An antibody Fv against a Streptomyces SCP2 sterol-binding domain-containing protein

The binder covered a patch of strands and loops on this SCP2 sterol-binding domain-containing protein, with helices at its edges. The surface mixed prolines, threonines and exposed backbone with a few charged side chains. Every structure and every effect on binding described here was a computer prediction, not a measurement.

The target sequence: MHAWDVMVALDERAVPDAADVVLLWDRIDLVATRFRNADALTRLAPRRVQVQLTDPQRTLLLDIDTEVHLYPTPPADPTARLTGPAESVLRLIYGRNRPQDPLTATGSITLDDLRTLFPGS

The starting Fv: VH: EVQLVQSGAEVKKPGASVKVSCKASGYNVTKYGIYWVRQAPGQGLEWIGEIIFIGGYTNFNEKFKSRATLTVDTSTSTAYLELSSLRSEDTAVYYCARGDHFAYWGQGTLVTVSS VL: DIQMTQSPSSLSASVGDRVTITCKASQNINYALAWFQQKPGKAPKGLIYSANRLHSGVPSRFSGSGSGTDFTLTISSLQPEDFATYYCQQEYSLSYTFGQGTKVEIK

Predicted complex (target, then binder):
């Protein structure tokens, strides 16, 4: 699945059906869980990353623990923050982020850490 | 090289406000946040808050949240800390630092609050 | 907030001594601990992050260890330029906190 297909579904101006959004979240979560670097996960866990989307404006949880999961519910006690547009965040999770993607990482995790965690396949 | 260059020393009276600048250079400013830390004379380090250039999102130490304002100007790669309702206990050196484990620090800005 | 407590508050040592400074967190912070060096009139300088990783350019006589709540900074052979105040700092939470500092003085 291309990141573009997922990003179209996340565009709030597209107003997707709620059931379609849930299915797309399961797919994104599966990619994050399945294609992450296991050594990096061991080194970086546990961390609760608040993902602050700039477009659309939403807050998600990237949970780095024994597994990696992306949840649509904001974290209660984040240990780090990743900020950027949905397109750029999804490219990062798919290991396809570009130098021009406007992404910021703060707290106990860096953008380089996340690139190592999500090397792509 | 990474540099964080801060504005010069300030002398203020109680009740005034101060605005400290931090100009970043030598890296892509969108990749990292800017942390603000202060150090009162003879005291330790105290984190004030942080800001990122993308969207200007902030995170504050609760102690300062009502008096501190953090802003950025992306066109000049500059972050700003404004602290209002100054008191004598706000006398400190104010530092900016980069948001990757506080790896790089500005040179500090002395703010003196005295009547 | 996560409280960081350093020991000792100060120490006197001679050039060549092995110096150990400890830092205790009020809760489990895993490896999210940094160490800083500060000389009078200067900004802090990062030494170690993630408990045991040296920042670039930091001499190998500096080392960090520990995890969870108990952490140690070690200077294996103290040099004249190492007389400074040392701070630990947690970044496990987004409410970053520092230890109160440990002053290392020449004996």

Binder residues carry HC or LC for the heavy or light chain, and residues without a prefix belong to the target. Numbering runs sequentially along each chain and follows no antibody scheme. Each round mutated the current lead, initially the starting Fv, and was compared with it.

In round 1, following HC E50K, the target was predicted to be bound far worse. The glutamate had only grazed R81 and T106, and with lysine no reliable complex emerged. Placing a positive charge beside R81 probably caused repulsion. The mutation was dropped.

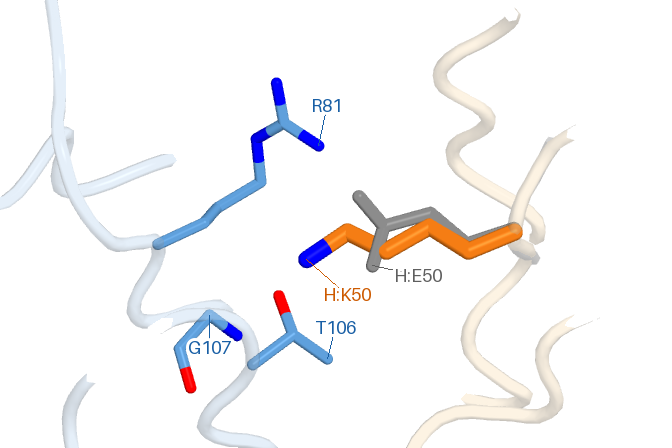
HC E50K laid onto the earlier design's pose near R81, T106 and G107, with the old side chain gray, the new one orange and target residues blue. Dashes in these pictures mark polar contacts in a single prediction; a bond that most other predictions lack is treated as absent in the text.

In round 2, the sequence containing LC L94T bound far more loosely in the prediction. The leucine, in CDR-L3, had rested against P78, T79 and A80, whereas the variant could not be placed with confidence. Threonine was probably too short and polar to cover that patch, and leucine stayed.

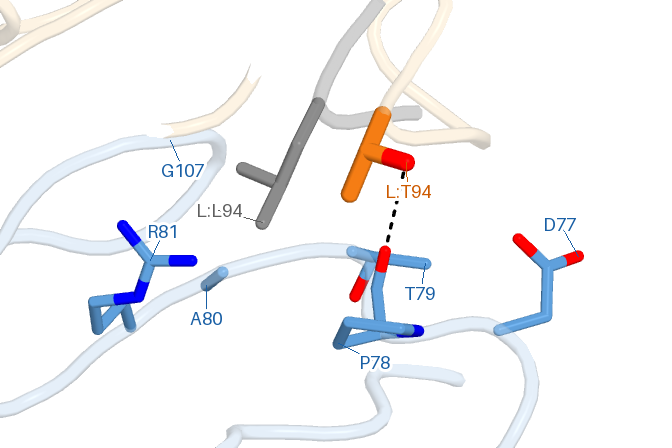
LC L94T beside the target stretch from D77 to R81 and G107.

In round 3, HC G33A with LC E91D seemed to enhance predicted affinity. HC G33 had hardly reached T104 and T106, but alanine set a methyl group against T106. The shorter LC D91 kept its contact with S108 and added a backbone hydrogen bond to it. Elsewhere, HC E50 formed a salt bridge with R81, while HC K31 lost its backbone bond to A105 and its proximity to the like-charged R115. Neither mutation could be credited alone, and both entered the current lead.

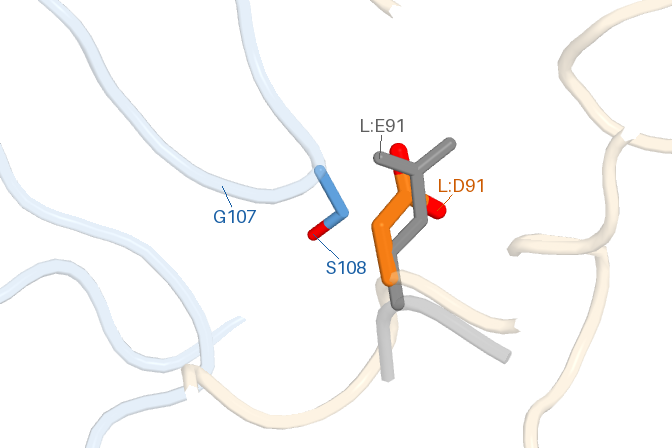
LC E91D with G107 and S108.

In round 4, under HC K31N, the modelled interaction was favoured. The CDR-H1 lysine had leaned on L111. Asparagine kept that contact and hydrogen-bonded to the backbone of D101 and L103, suggesting that a compact amide suited this loop. HC N28 also gained a bond to the P99 backbone, although LC D91 lost its bond to S108. The mutation was carried forward.

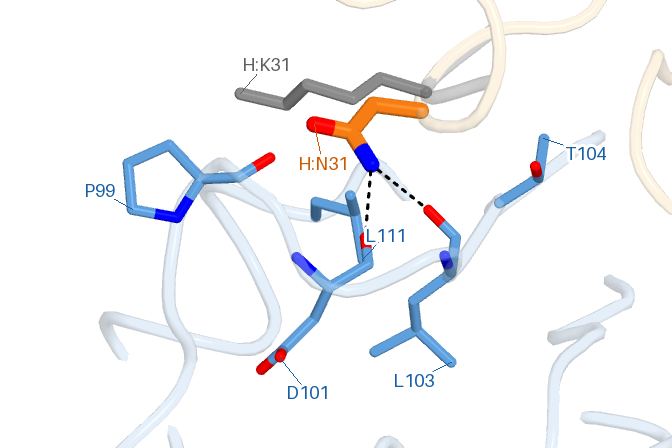
HC K31N among P99, D101, L103, T104 and L111.

In round 5, HC N31W with LC Y96Q was a large predicted loss for binding. HC N31 had bonded to the D101 and L103 backbone, and LC Y96 to that of G107. The variant had no dependable pose. A bulky indole in place of the amide, the missing tyrosine ring, or both could have been responsible. Neither mutation was kept.

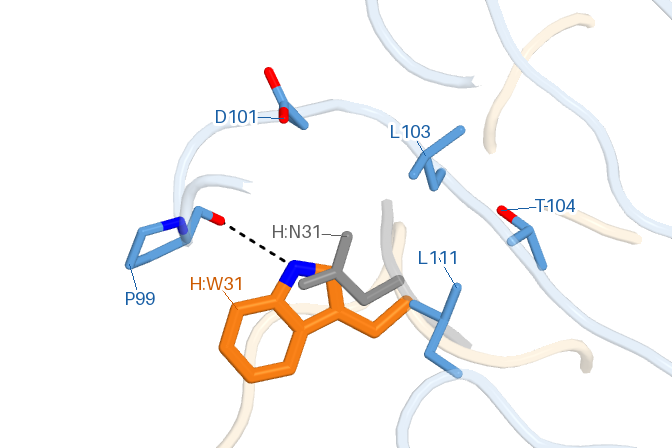
HC N31W among P99, D101, L103, T104 and L111.

In round 6, following LC N30Y, the target was expected to be bound about as well as by the current lead. Both side chains lay against P46 from CDR-L1, so the ring found no new partner. The bond from HC Y35 to G107 and the contact of HC H101 with S108 disappeared without evident cost. The current lead stood.

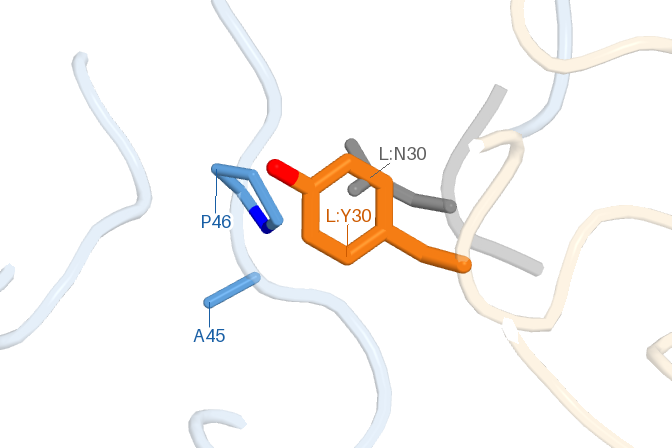
LC N30Y next to A45 and P46.

In round 7, the sequence containing HC I52T bound with essentially unchanged computed tightness. The CDR-H2 isoleucine had touched T83 and T104, while threonine reached only T104. A new backbone bond between HC T30 and L103 may have offset this and the other packing lost, at L103 and R81. Isoleucine was retained.

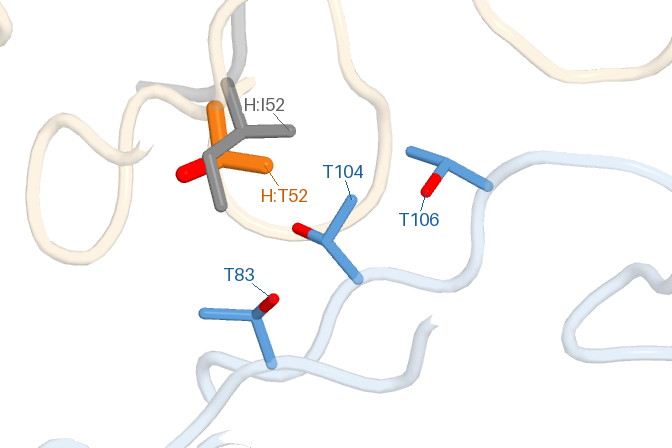
HC I52T with T83, T104 and T106.

In round 8, LC D91Y with LC Y96H seemed to leave predicted affinity intact. LC Y91 stayed against S108 and made a backbone bond to it, but no longer touched G107. LC H96 still covered G107 without the tyrosine's hydrogen bond. LC N30 traded its P46 contact for bonds to R47 and the A45 backbone, while HC Y35 and HC H101 lost their contacts. Gains and losses apparently balanced, and the pair was not adopted.

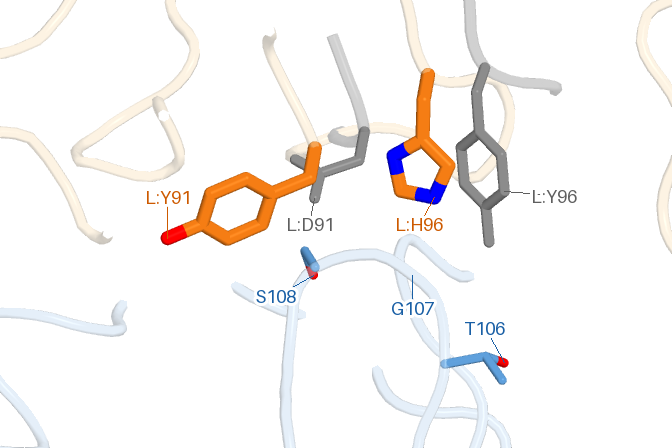
LC D91Y and LC Y96H around T106, G107 and S108.

In round 9, under LC N30F, the modelled interaction was largely unaffected. Phenylalanine sat against P46 just as asparagine and tyrosine had, suggesting that this contact depended little on side-chain chemistry. The current lead was unchanged.

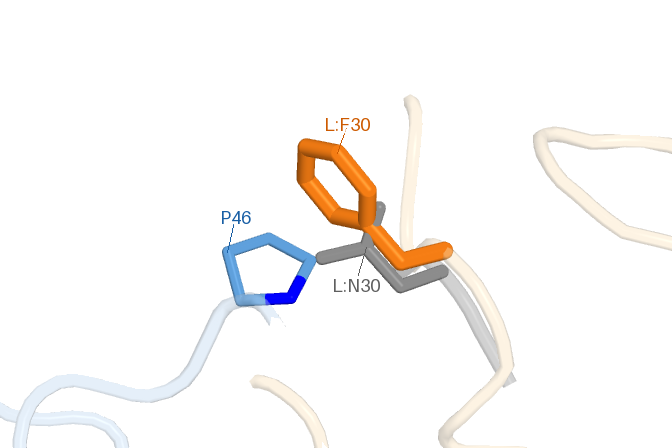
LC N30F beside P46.

In round 10, HC Y35F with LC N30Q was a predicted loss for binding. Without its hydroxyl, HC F35 could not bond to the G107 backbone and had no stable target contact. LC Q30 still met P46, and HC H101 left S108. The hydroxyl was a tempting explanation, but its bond had vanished harmlessly in round 6, so the cause remained uncertain. Both mutations were discarded.

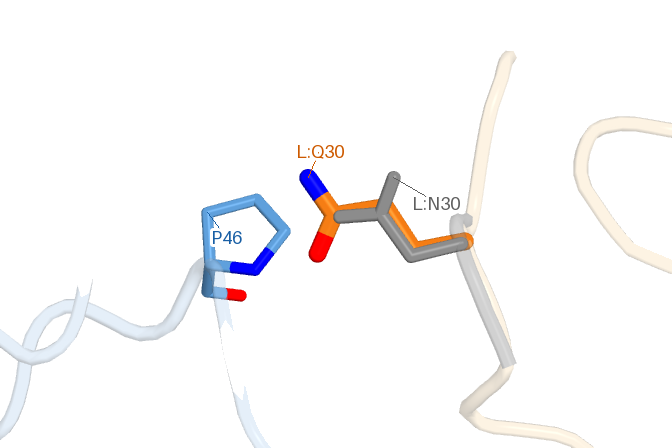
LC N30Q beside P46.

In round 11, following HC I52L and LC L94I, the target was predicted to be bound worse. HC L52 preserved the contacts with T83 and T104. LC L94 had spanned P78 through R81 in the current lead, but isoleucine touched only P78 and R81. Together with round 2, this hinted that branching close to the backbone fitted that patch poorly, though the heavy-chain change could have contributed. The pair was set aside.

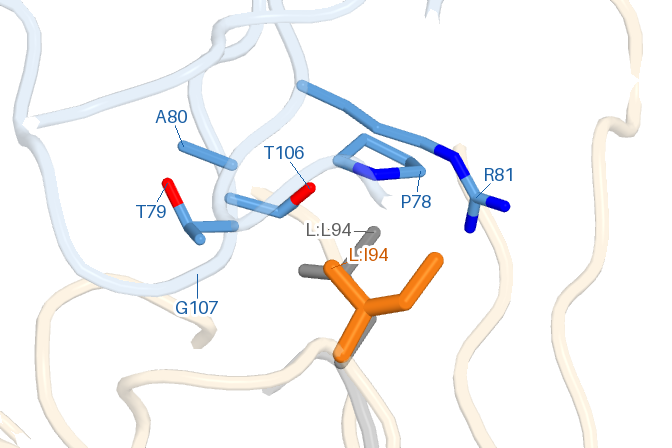
LC L94I with P78, T79, A80, R81, T106 and G107.

In round 12, the sequence containing HC I54L and LC Y96L bound more loosely in the prediction. HC L54 kept P102 but exchanged L103 for T83. LC L96 lost both the packing and the hydrogen bond at G107, and contacts with S108 and R81 lapsed elsewhere. Leucine may have been a poor substitute for a flat ring over glycine, although the two effects were not separated. Neither mutation was kept.

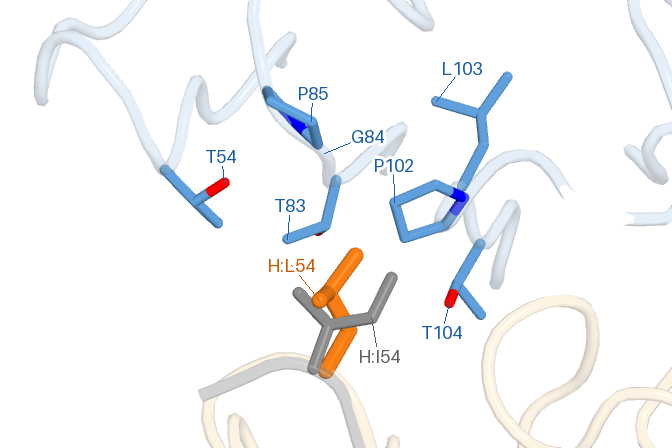
HC I54L among T54, T83, G84, P85, P102, L103 and T104.

In round 13, LC S50T with LC Y96R seemed to diminish predicted affinity sharply. LC S50 had only brushed R47, whereas threonine lay against R43. LC R96 reproduced both of the tyrosine's interactions with G107. The heavy chain gained bonds to G107 and D113, while packing was lost at P78, T79 and S108. These contacts did not explain so large a drop, though an added positive charge on an arginine-bearing surface may have mattered. The current lead stayed.

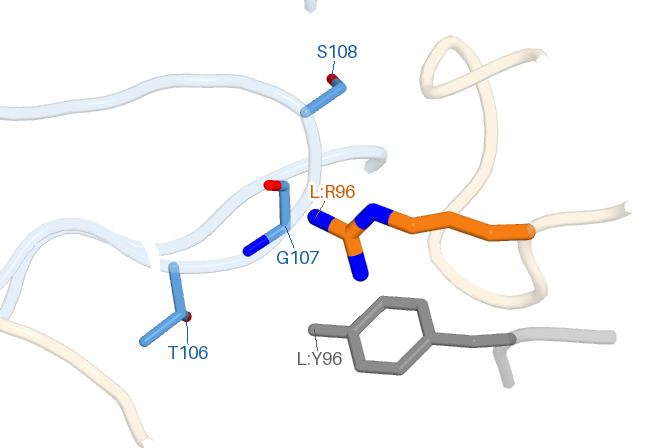
LC Y96R with T106, G107 and S108.

In round 14, under HC T30V with HC I52V, the modelled interaction was about the same. HC V30 kept its backbone bond to T104, added another to L103 and touched P102. HC V52 still reached T83 and T104. HC E50 gained a bond to T106, while LC L94 lost R81. Valine appeared tolerable at both sites, but the pair was not adopted.

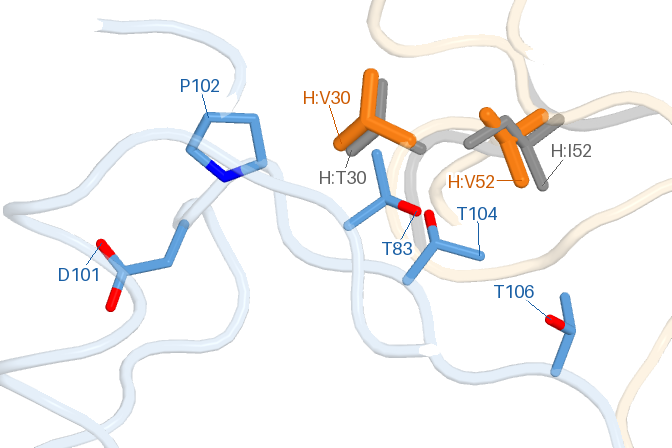
HC T30V and HC I52V near T83, D101, P102, T104 and T106.

In round 15, HC Y35W with LC Y92R was predicted to be binding-neutral. Tryptophan lost the tyrosine's bond to G107 and made no lasting contact, and HC H101 left S108. LC R92 preserved the packing on T79 and added a salt bridge to D77, which may have compensated. The current lead again stood.

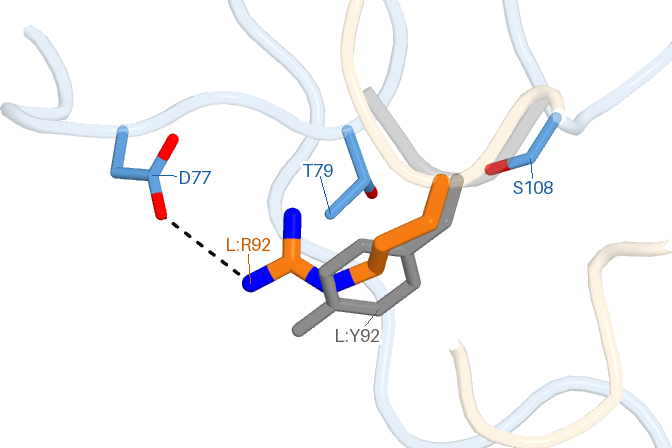
LC Y92R with D77, T79 and S108.

In round 16, following HC T30L and LC Y31N, the target was predicted to be bound better. HC L30 retained the backbone bond to T104 and added nonpolar contact with P102. LC Y31 had had no consistent partner, but asparagine hydrogen-bonded to R47 and the R43 backbone. Either could have helped, and both entered the current lead.

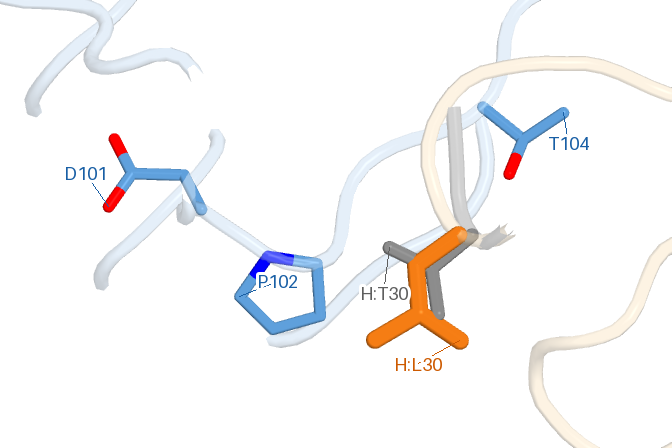
HC T30L with D101, P102 and T104.

In round 17, the sequence containing HC L30T and LC N30Y bound with about the same computed tightness. The restored threonine matched leucine's interactions with P102 and T104, and LC Y30 remained on P46. LC D91 exchanged its G107 contact for a bond to S108, and HC Y35 lost its bond. This pointed toward LC N31 as the source of the previous gain, although the accompanying mutation prevented a clean test. Neither change was kept.

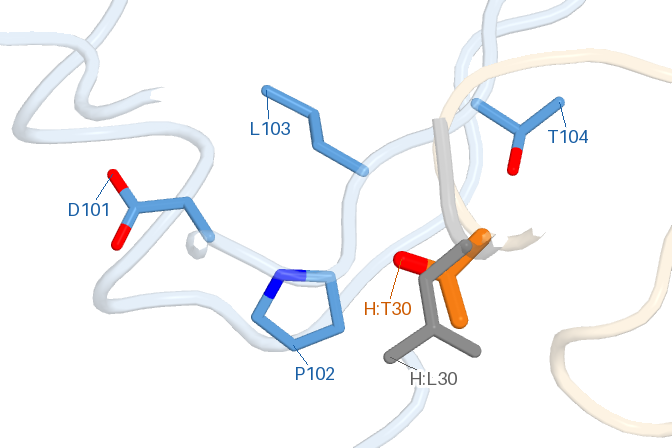
HC L30T with D101, P102, L103 and T104.

The best design overall came from round 16 and carried HC T30L, HC K31N, HC G33A, LC Y31N and LC E91D. Its interface was modelled with confidence, and it was predicted to bind far better than the starting Fv.

Its sequence: VH: EVQLVQSGAEVKKPGASVKVSCKASGYNVLNYAIYWVRQAPGQGLEWIGEIIFIGGYTNFNEKFKSRATLTVDTSTSTAYLELSSLRSEDTAVYYCARGDHFAYWGQGTLVTVSS VL: DIQMTQSPSSLSASVGDRVTITCKASQNINNALAWFQQKPGKAPKGLIYSANRLHSGVPSRFSGSGSGTDFTLTISSLQPEDFATYYCQQDYSLSYTFGQGTKVEIK

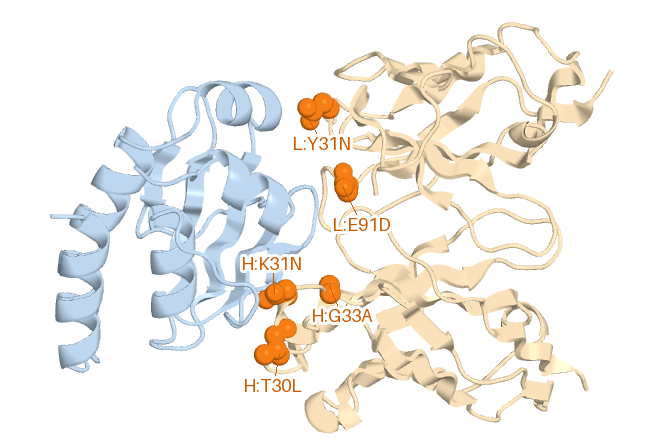
The whole final complex, with the target pale blue, the binder pale orange and side chains that differ from the start as orange spheres.

For this target, the predictions favoured compact polar side chains facing exposed backbone: asparagine at HC 31 for D101 and L103 and, less certainly, at LC 31 for R43 and R47. They favoured leucine at LC 94 across P78 to R81, glutamate at HC 50 near R81, and an aromatic ring at LC 96 over G107. Alanine at HC 33 and aspartate at LC 91 were supported as a pair. Isoleucines at HC 52 and HC 54 covered T83 and P102 to T104, with threonine or valine tolerated at HC 52, while HC 30 and LC 30 accepted several side chains.

The clearest things to avoid were lysine at HC 50 and threonine at LC 94. On the weaker evidence of paired mutations, the predictions also argued against tryptophan at HC 31, phenylalanine at HC 35, isoleucine at LC 94, and glutamine, leucine or arginine at LC 96.